# Fitting a minibinder to a RelE/ParE toxin

A phenylalanine sits in the middle of this site, on a helix it shares with arginines and a glutamate, beside a short strand. The target is a type II toxin-antitoxin system RelE/ParE family toxin from the Terrabacteria group. All structures and binding outcomes here were computed, not measured.

Target sequence: MNLKYKVTFSSEAEKNLRKIDRVTARRIFISLEELSNDPFNNPNTKKMKGKEGMIFRLRVGAYRIIYEVLNNELIIFVVRIGPRGDIYK

Starting minibinder: MPLSKKDRKDVENLAMPVVIAAKIQHQDPNIIADVYNFVMGFIETGKLDPKLAEKKAKKWKKAFKDSKVLANHVDDLKELMEEVGKKQ

In silico complex, binder last:
Amino acid sequence: MNLKYKVTFSSEAEKNLRKIDRVTARRIFISLEELSNDPFNNPNTKKMKGKEGMIFRLRVGAYRIIYEVLNNELIIFVVRIGPRGDIYK
Amino acid sequence: MPLSKKDRKDVENLAMPVVIAAKIQHQDPNIIADVYNFVMGFIETGKLDPKLAEKKAKKWKKAFKDSKVLANHVDDLKELMEEVGKKQ
């Protein structure tokens, strides 16, 4: 299996996903699969400044996925999913 | 009789998130295959036994550990297949 990192979702991210249309959700899961293979060489990612730890955003169309890489555990923890304007509060 | 192009696409759009989510959460590959095979069987035949679909959904949700994401998507997939199956 090429899926090196296990992807888990916060309660907030689970609720966010419930609100997203099925076509967009499919694109998000495809992008997360790509991320799980290699979270550090994905051109749609950017490290979030001013945050402790390894917190990043992944761009999928008009949506942003905020995630933390727990590299010792090989876990990608998805914190939030939302439209560009909403993701930063 | 196989599903129409439109109905196949609708079913695939809900089935793929289940399969992908289970893969990226490192769930049991035998359960993932069971989901895939059941859905493909429905797509190819257009036939759905509602009693079997209910049993499958319950089994998959029990097998998929610690994932409300998967449980919700399994429910949505089952409901869509039931809707599409009634129209066949």

That phenylalanine, target F29, lay against binder helices 1 and 4. Each variant was built from and compared with the best design so far, the parent. Edits always refer to the binder.

## 1. E12P and A21R

Together, E12P and A21R brought a large predicted loss. Binder E12 had made no steady contact, A21 had rested on target F29, and the variant had no reliable pose. Proline may have disrupted helix 1, or arginine may have crowded the ring.

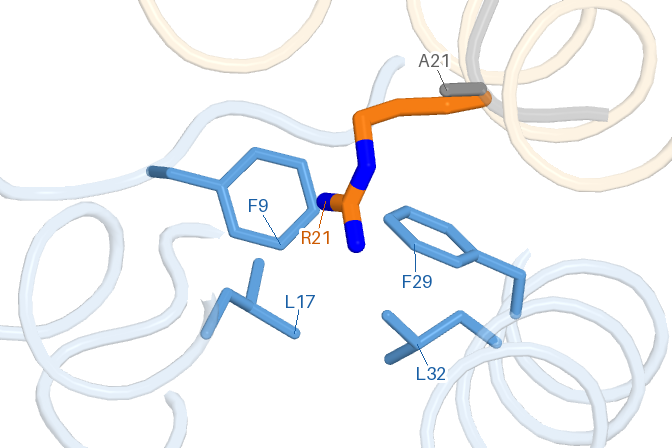
A21R, overlaid on the parent's pose near target F9, L17, F29 and L32, with the old side chain gray, the new orange and the target blue. Here and below, any dashes link polar atoms that lie close in one sampled model; a bond that most other predictions lack is treated as absent in the text.

## 2. K23L

K23L was computed to be strongly unfavorable. The helix 1 lysine had only grazed target L3 and E33, yet with leucine the model could not place the binder confidently. Such light contacts did not explain the result.

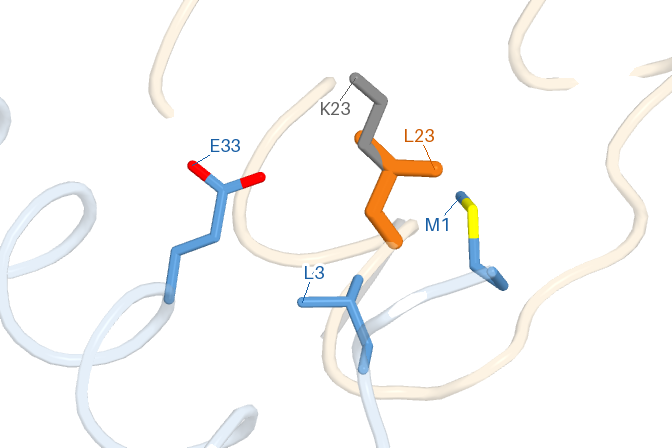
K23L, overlaid on the parent's pose near target M1, L3 and E33.

## 3. M16E and E54L

M16E with E54L gave a predicted gain and became the parent. On helix 1, methionine had leaned on target R26; glutamate formed a salt bridge with it, and binder N13 also settled against that arginine. Position 54, on helix 3, made no steady contact either way. Charge pairing was a plausible cause, though the edits were not separated.

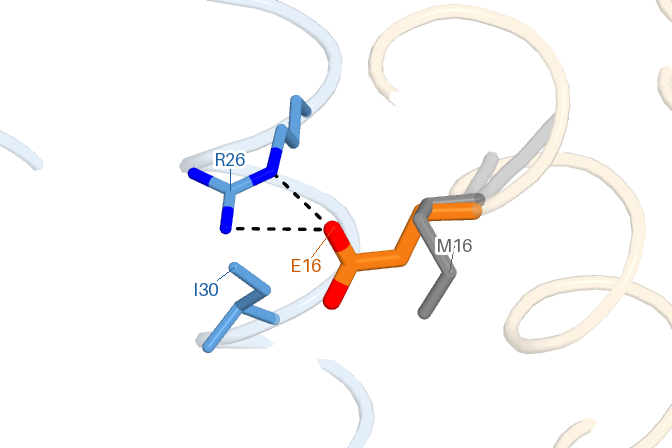
M16E with target R26 and I30.

## 4. E16L

A predicted loss followed E16L. Leucine lay against target R26 and I30 but gave up the salt bridge, suggesting that negative charge was worth more here than hydrophobic contact.

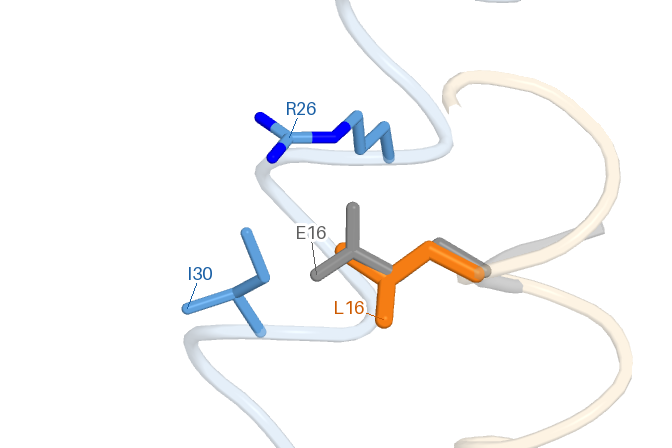
E16L with target R26 and I30.

## 5. I24M and V69I

I24M and V69I were computed to be highly unfavorable together. Binder I24, late in helix 1, had touched target V7 and E33 and shared a backbone hydrogen bond with V7. Methionine kept these and reached L3, F29 and L32, while binder K23 slipped off L3. On helix 4, isoleucine kept valine's target partners: F9, E14, L17 and F29. Either residue may have fitted poorly, but the contacts showed no clear cause.

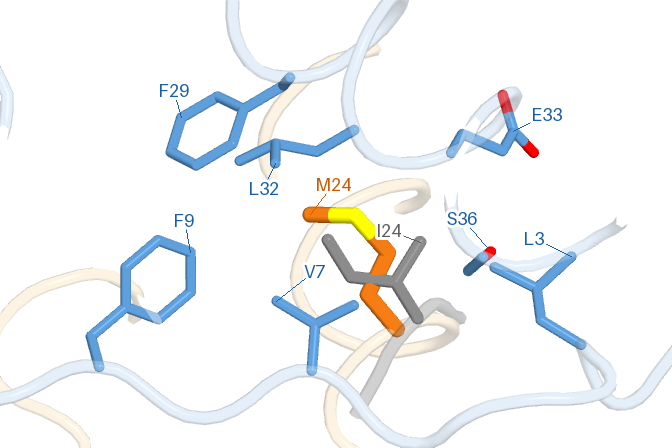
I24M among target L3, V7, F9, F29, L32, E33 and S36.

## 6. K23M

K23M produced a predicted loss. Lysine had rested on target L3 in this parent, whereas methionine merely brushed L3 and E33. Both replacements at this position removed a positive charge near E33, which may have mattered even without a salt bridge.

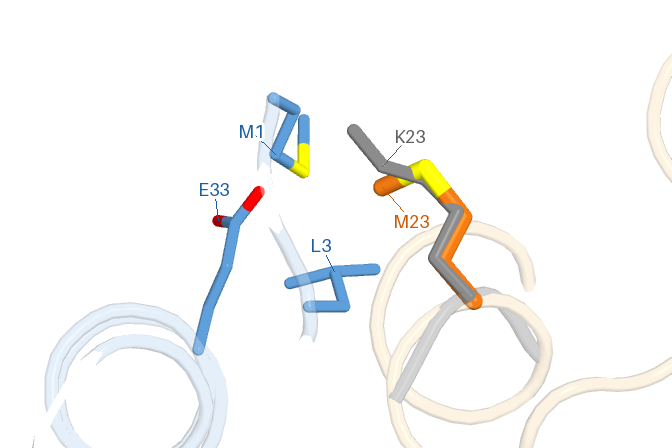
K23M near target M1, L3 and E33.

## 7. E16W and I24K

With E16W and I24K, the predicted loss was large. No dependable pose emerged. Tryptophan could not replace the salt bridge to target R26, and lysine put a charge where isoleucine had met V7. Either could have been responsible.

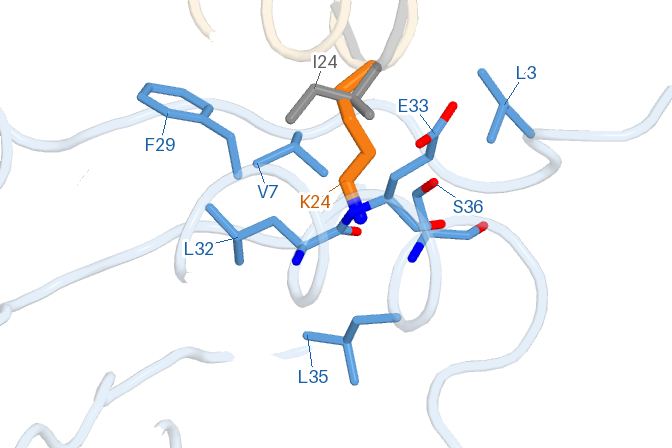
I24K, overlaid on the parent's pose near target L3, V7, F29, L32, E33, L35 and S36.

## 8. N13D

N13D was computed to be roughly neutral, so the parent stayed. Asparagine on helix 1 had touched target R26; aspartate added a salt bridge to it and contact with R22. Perhaps, with binder E16 already paired to R26, another acid offered little.

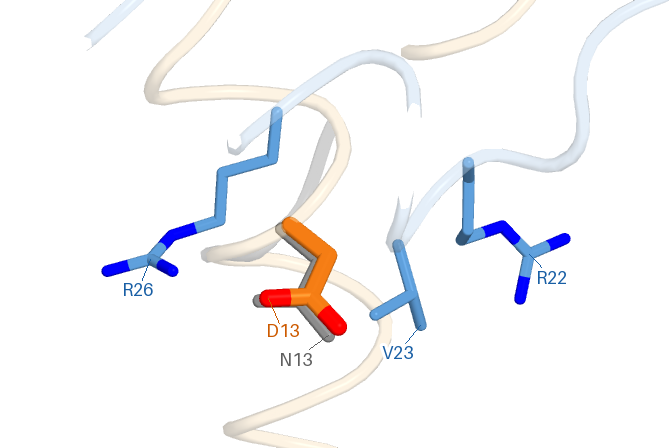
N13D beside target R22, V23 and R26.

## 9. E16K and D76Q

Combining E16K and D76Q led to a steep predicted loss. Lysine lost the salt bridge to target R26 and found no steady partner. On helix 4, glutamine lost aspartate's bridge to target R18 and only skimmed R22. Both edits left the binder less suited to an arginine-rich surface.

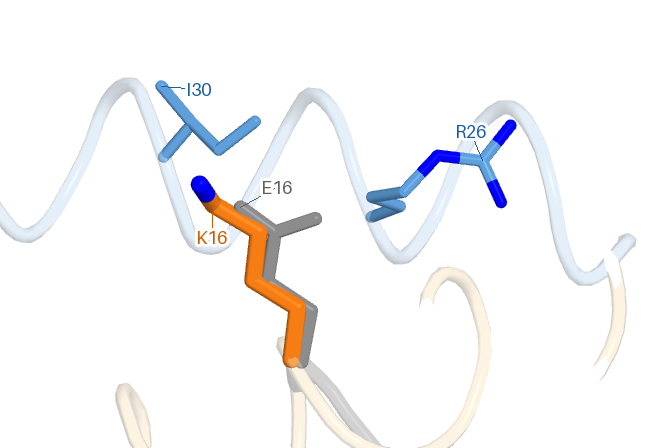
E16K near target R26 and I30.

## 10. H73Y

H73Y was computed to be favorable and was carried forward. Both rings, on helix 4, lay against target F29, but the larger tyrosine probably covered it better. Binder I24 now reached F29 too, while N13 left R26.

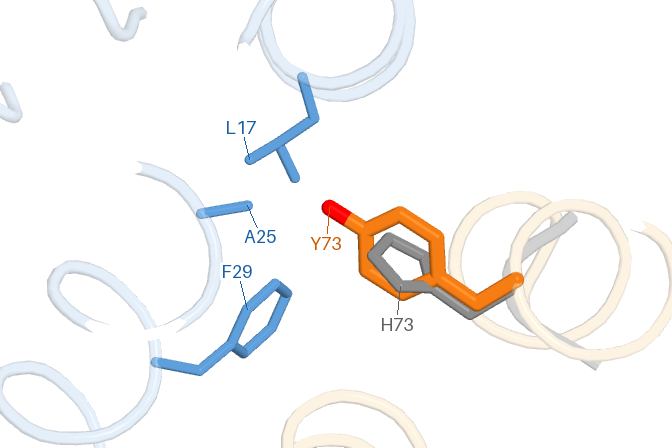
H73Y with target L17, A25 and F29.

## 11. I20W

For I20W, the model predicted a large loss. Tryptophan on helix 1 kept isoleucine's target partners, F29, I30 and E33. Elsewhere, binder H26 gained a hydrogen bond to the target Y5 backbone, but P17 left target R26 and Q25 lost its bond to the V7 backbone. The bulky ring seemed to disturb its neighbors' fit.

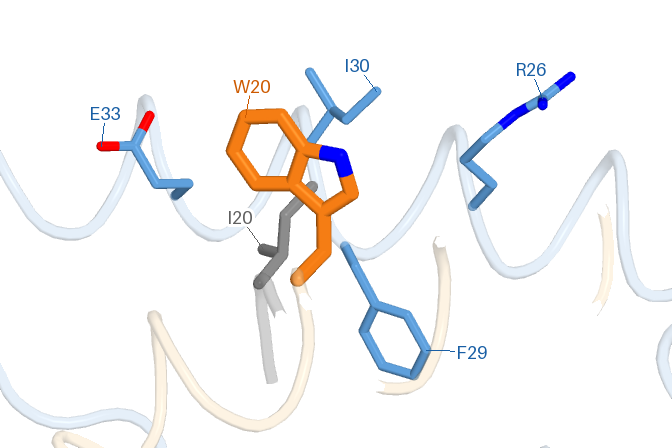
I20W against target R26, F29, I30 and E33.

## 12. P17I and K58R

P17I and K58R yielded a predicted gain, making this the new parent. Proline had touched target R26 and F29; isoleucine added R22 and A25. Binder N13 returned to R26, and D76 gained a salt bridge to R22. Position 58, on helix 3, had no steady contact before or after. Fuller packing and a more regular helix 1 were plausible reasons, though P17I was never tried alone.

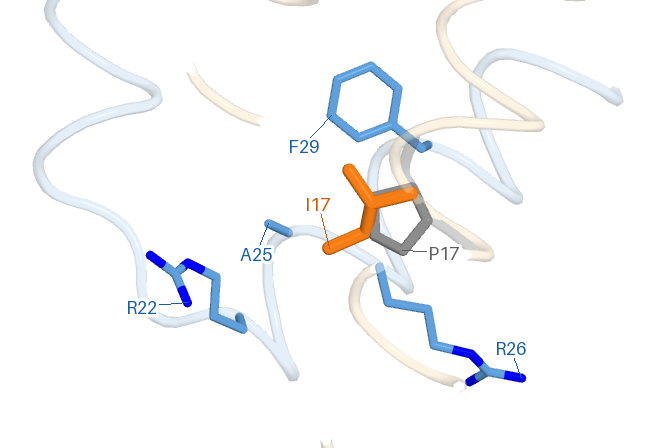
P17I against target R22, A25, R26 and F29.

## 13. K68R

K68R left the prediction essentially unchanged and was not kept. Arginine on helix 4 retained lysine's contact with target E14 and added a salt bridge. Exposed ion pairs compete with water, which may explain the indifference.

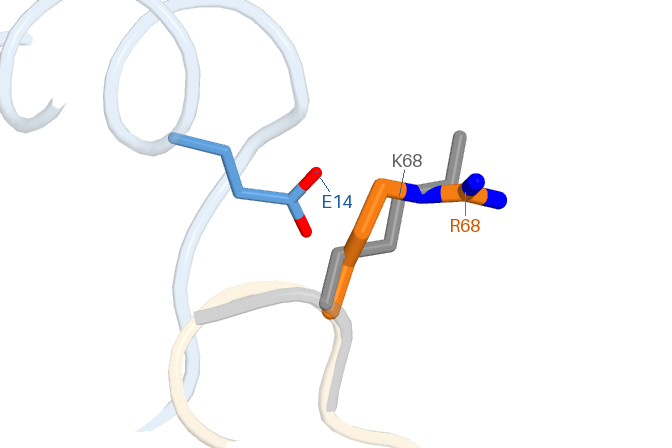
K68R beside target E14.

## 14. K68M and V69D

The pair K68M and V69D was computed to be unfavorable. Methionine still touched target E14, but aspartate gave up valine's packing on F9, E14, L17 and F29 and set a like charge near E14. Binder Q25 also lost its bond to target V7. An acid in this hydrophobic patch was the likelier cause, though K68M also removed a complementary charge.

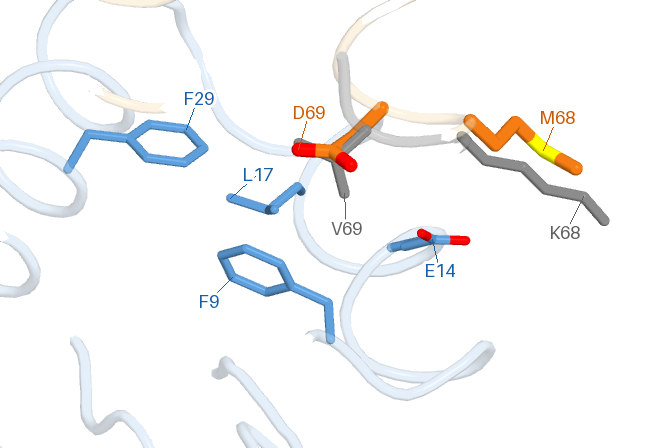
V69D and K68M with target F9, E14, L17 and F29.

## 15. A22G and D76N

A22G with D76N came out about even in the prediction, and the parent stood. Position 22, on helix 1, made no steady contact either way, while asparagine lost the salt bridges to target R18 and R22. Those bridges appeared dispensable, hinting that E16K had mattered more in variant 9.

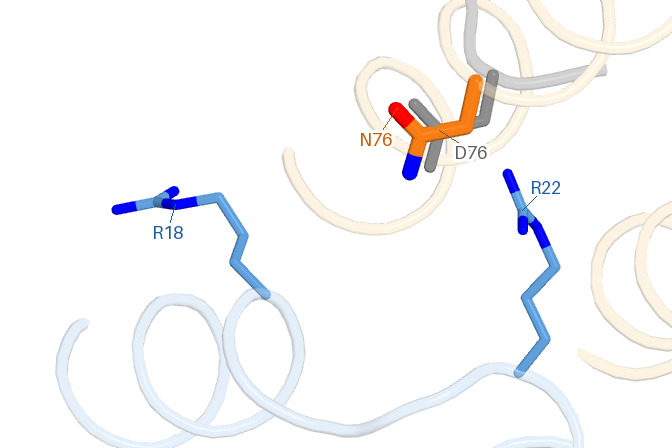
D76N near target R18 and R22.

## 16. I24D

I24D caused a large predicted loss. Isoleucine had nestled among target V7, F29, L32 and E33, with its backbone bonded to V7; aspartate held none of this. The pose shifted, parting binder N13, I17 and I20 from target R26, A25 and I30, respectively. A charge was probably ill suited to this largely hydrophobic pocket bordered by a glutamate.

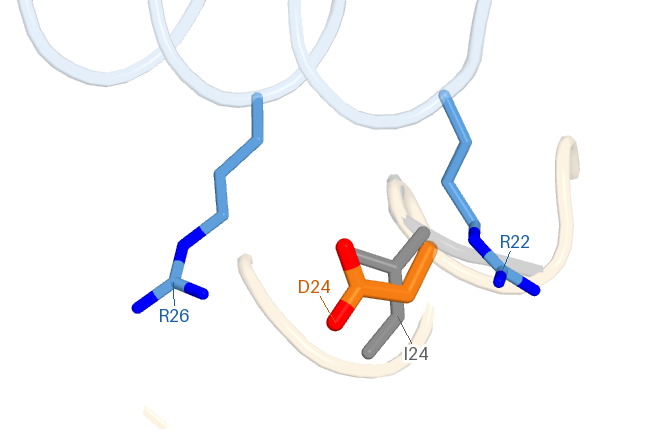
I24D, with the old binder overlaid on the new pose and target R22 and R26 drawn.

## What this target wants

The best design was variant 12, carrying M16E, P17I, E54L, K58R and H73Y. It had a confidently modelled interface and a large predicted gain over the start.

Final sequence: MPLSKKDRKDVENLAEIVVIAAKIQHQDPNIIADVYNFVMGFIETGKLDPKLALKKARKWKKAFKDSKVLANYVDDLKELMEEVGKKQ

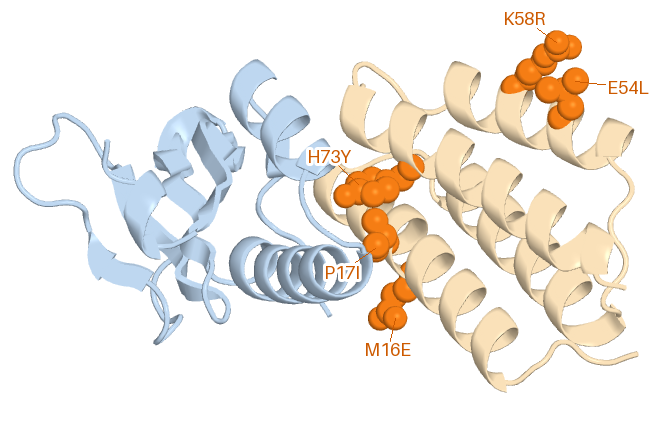
The final complex, with the target pale blue, the binder pale orange and side chains changed from the start as orange spheres.

The predictions favored surrounding target F29 with well-fitted side chains: isoleucines at binder positions 17, 20 and 24, small A21 and V69, and tyrosine at 73. Evidence was most direct for 20, 24 and 73, since the others changed only in pairs. Binder I24, Q25 and H26 also hydrogen-bonded to the target backbone in and beside the strand.

Among charges, the predictions favored glutamate at binder position 16, facing target R26, and lysine at 23. Adding salt bridges at 13 or 68, or removing those at 76, made little computed difference. They argued against extra bulk at 20, an acid at 24 and probably 69, and hydrophobic replacements at 16 or 23.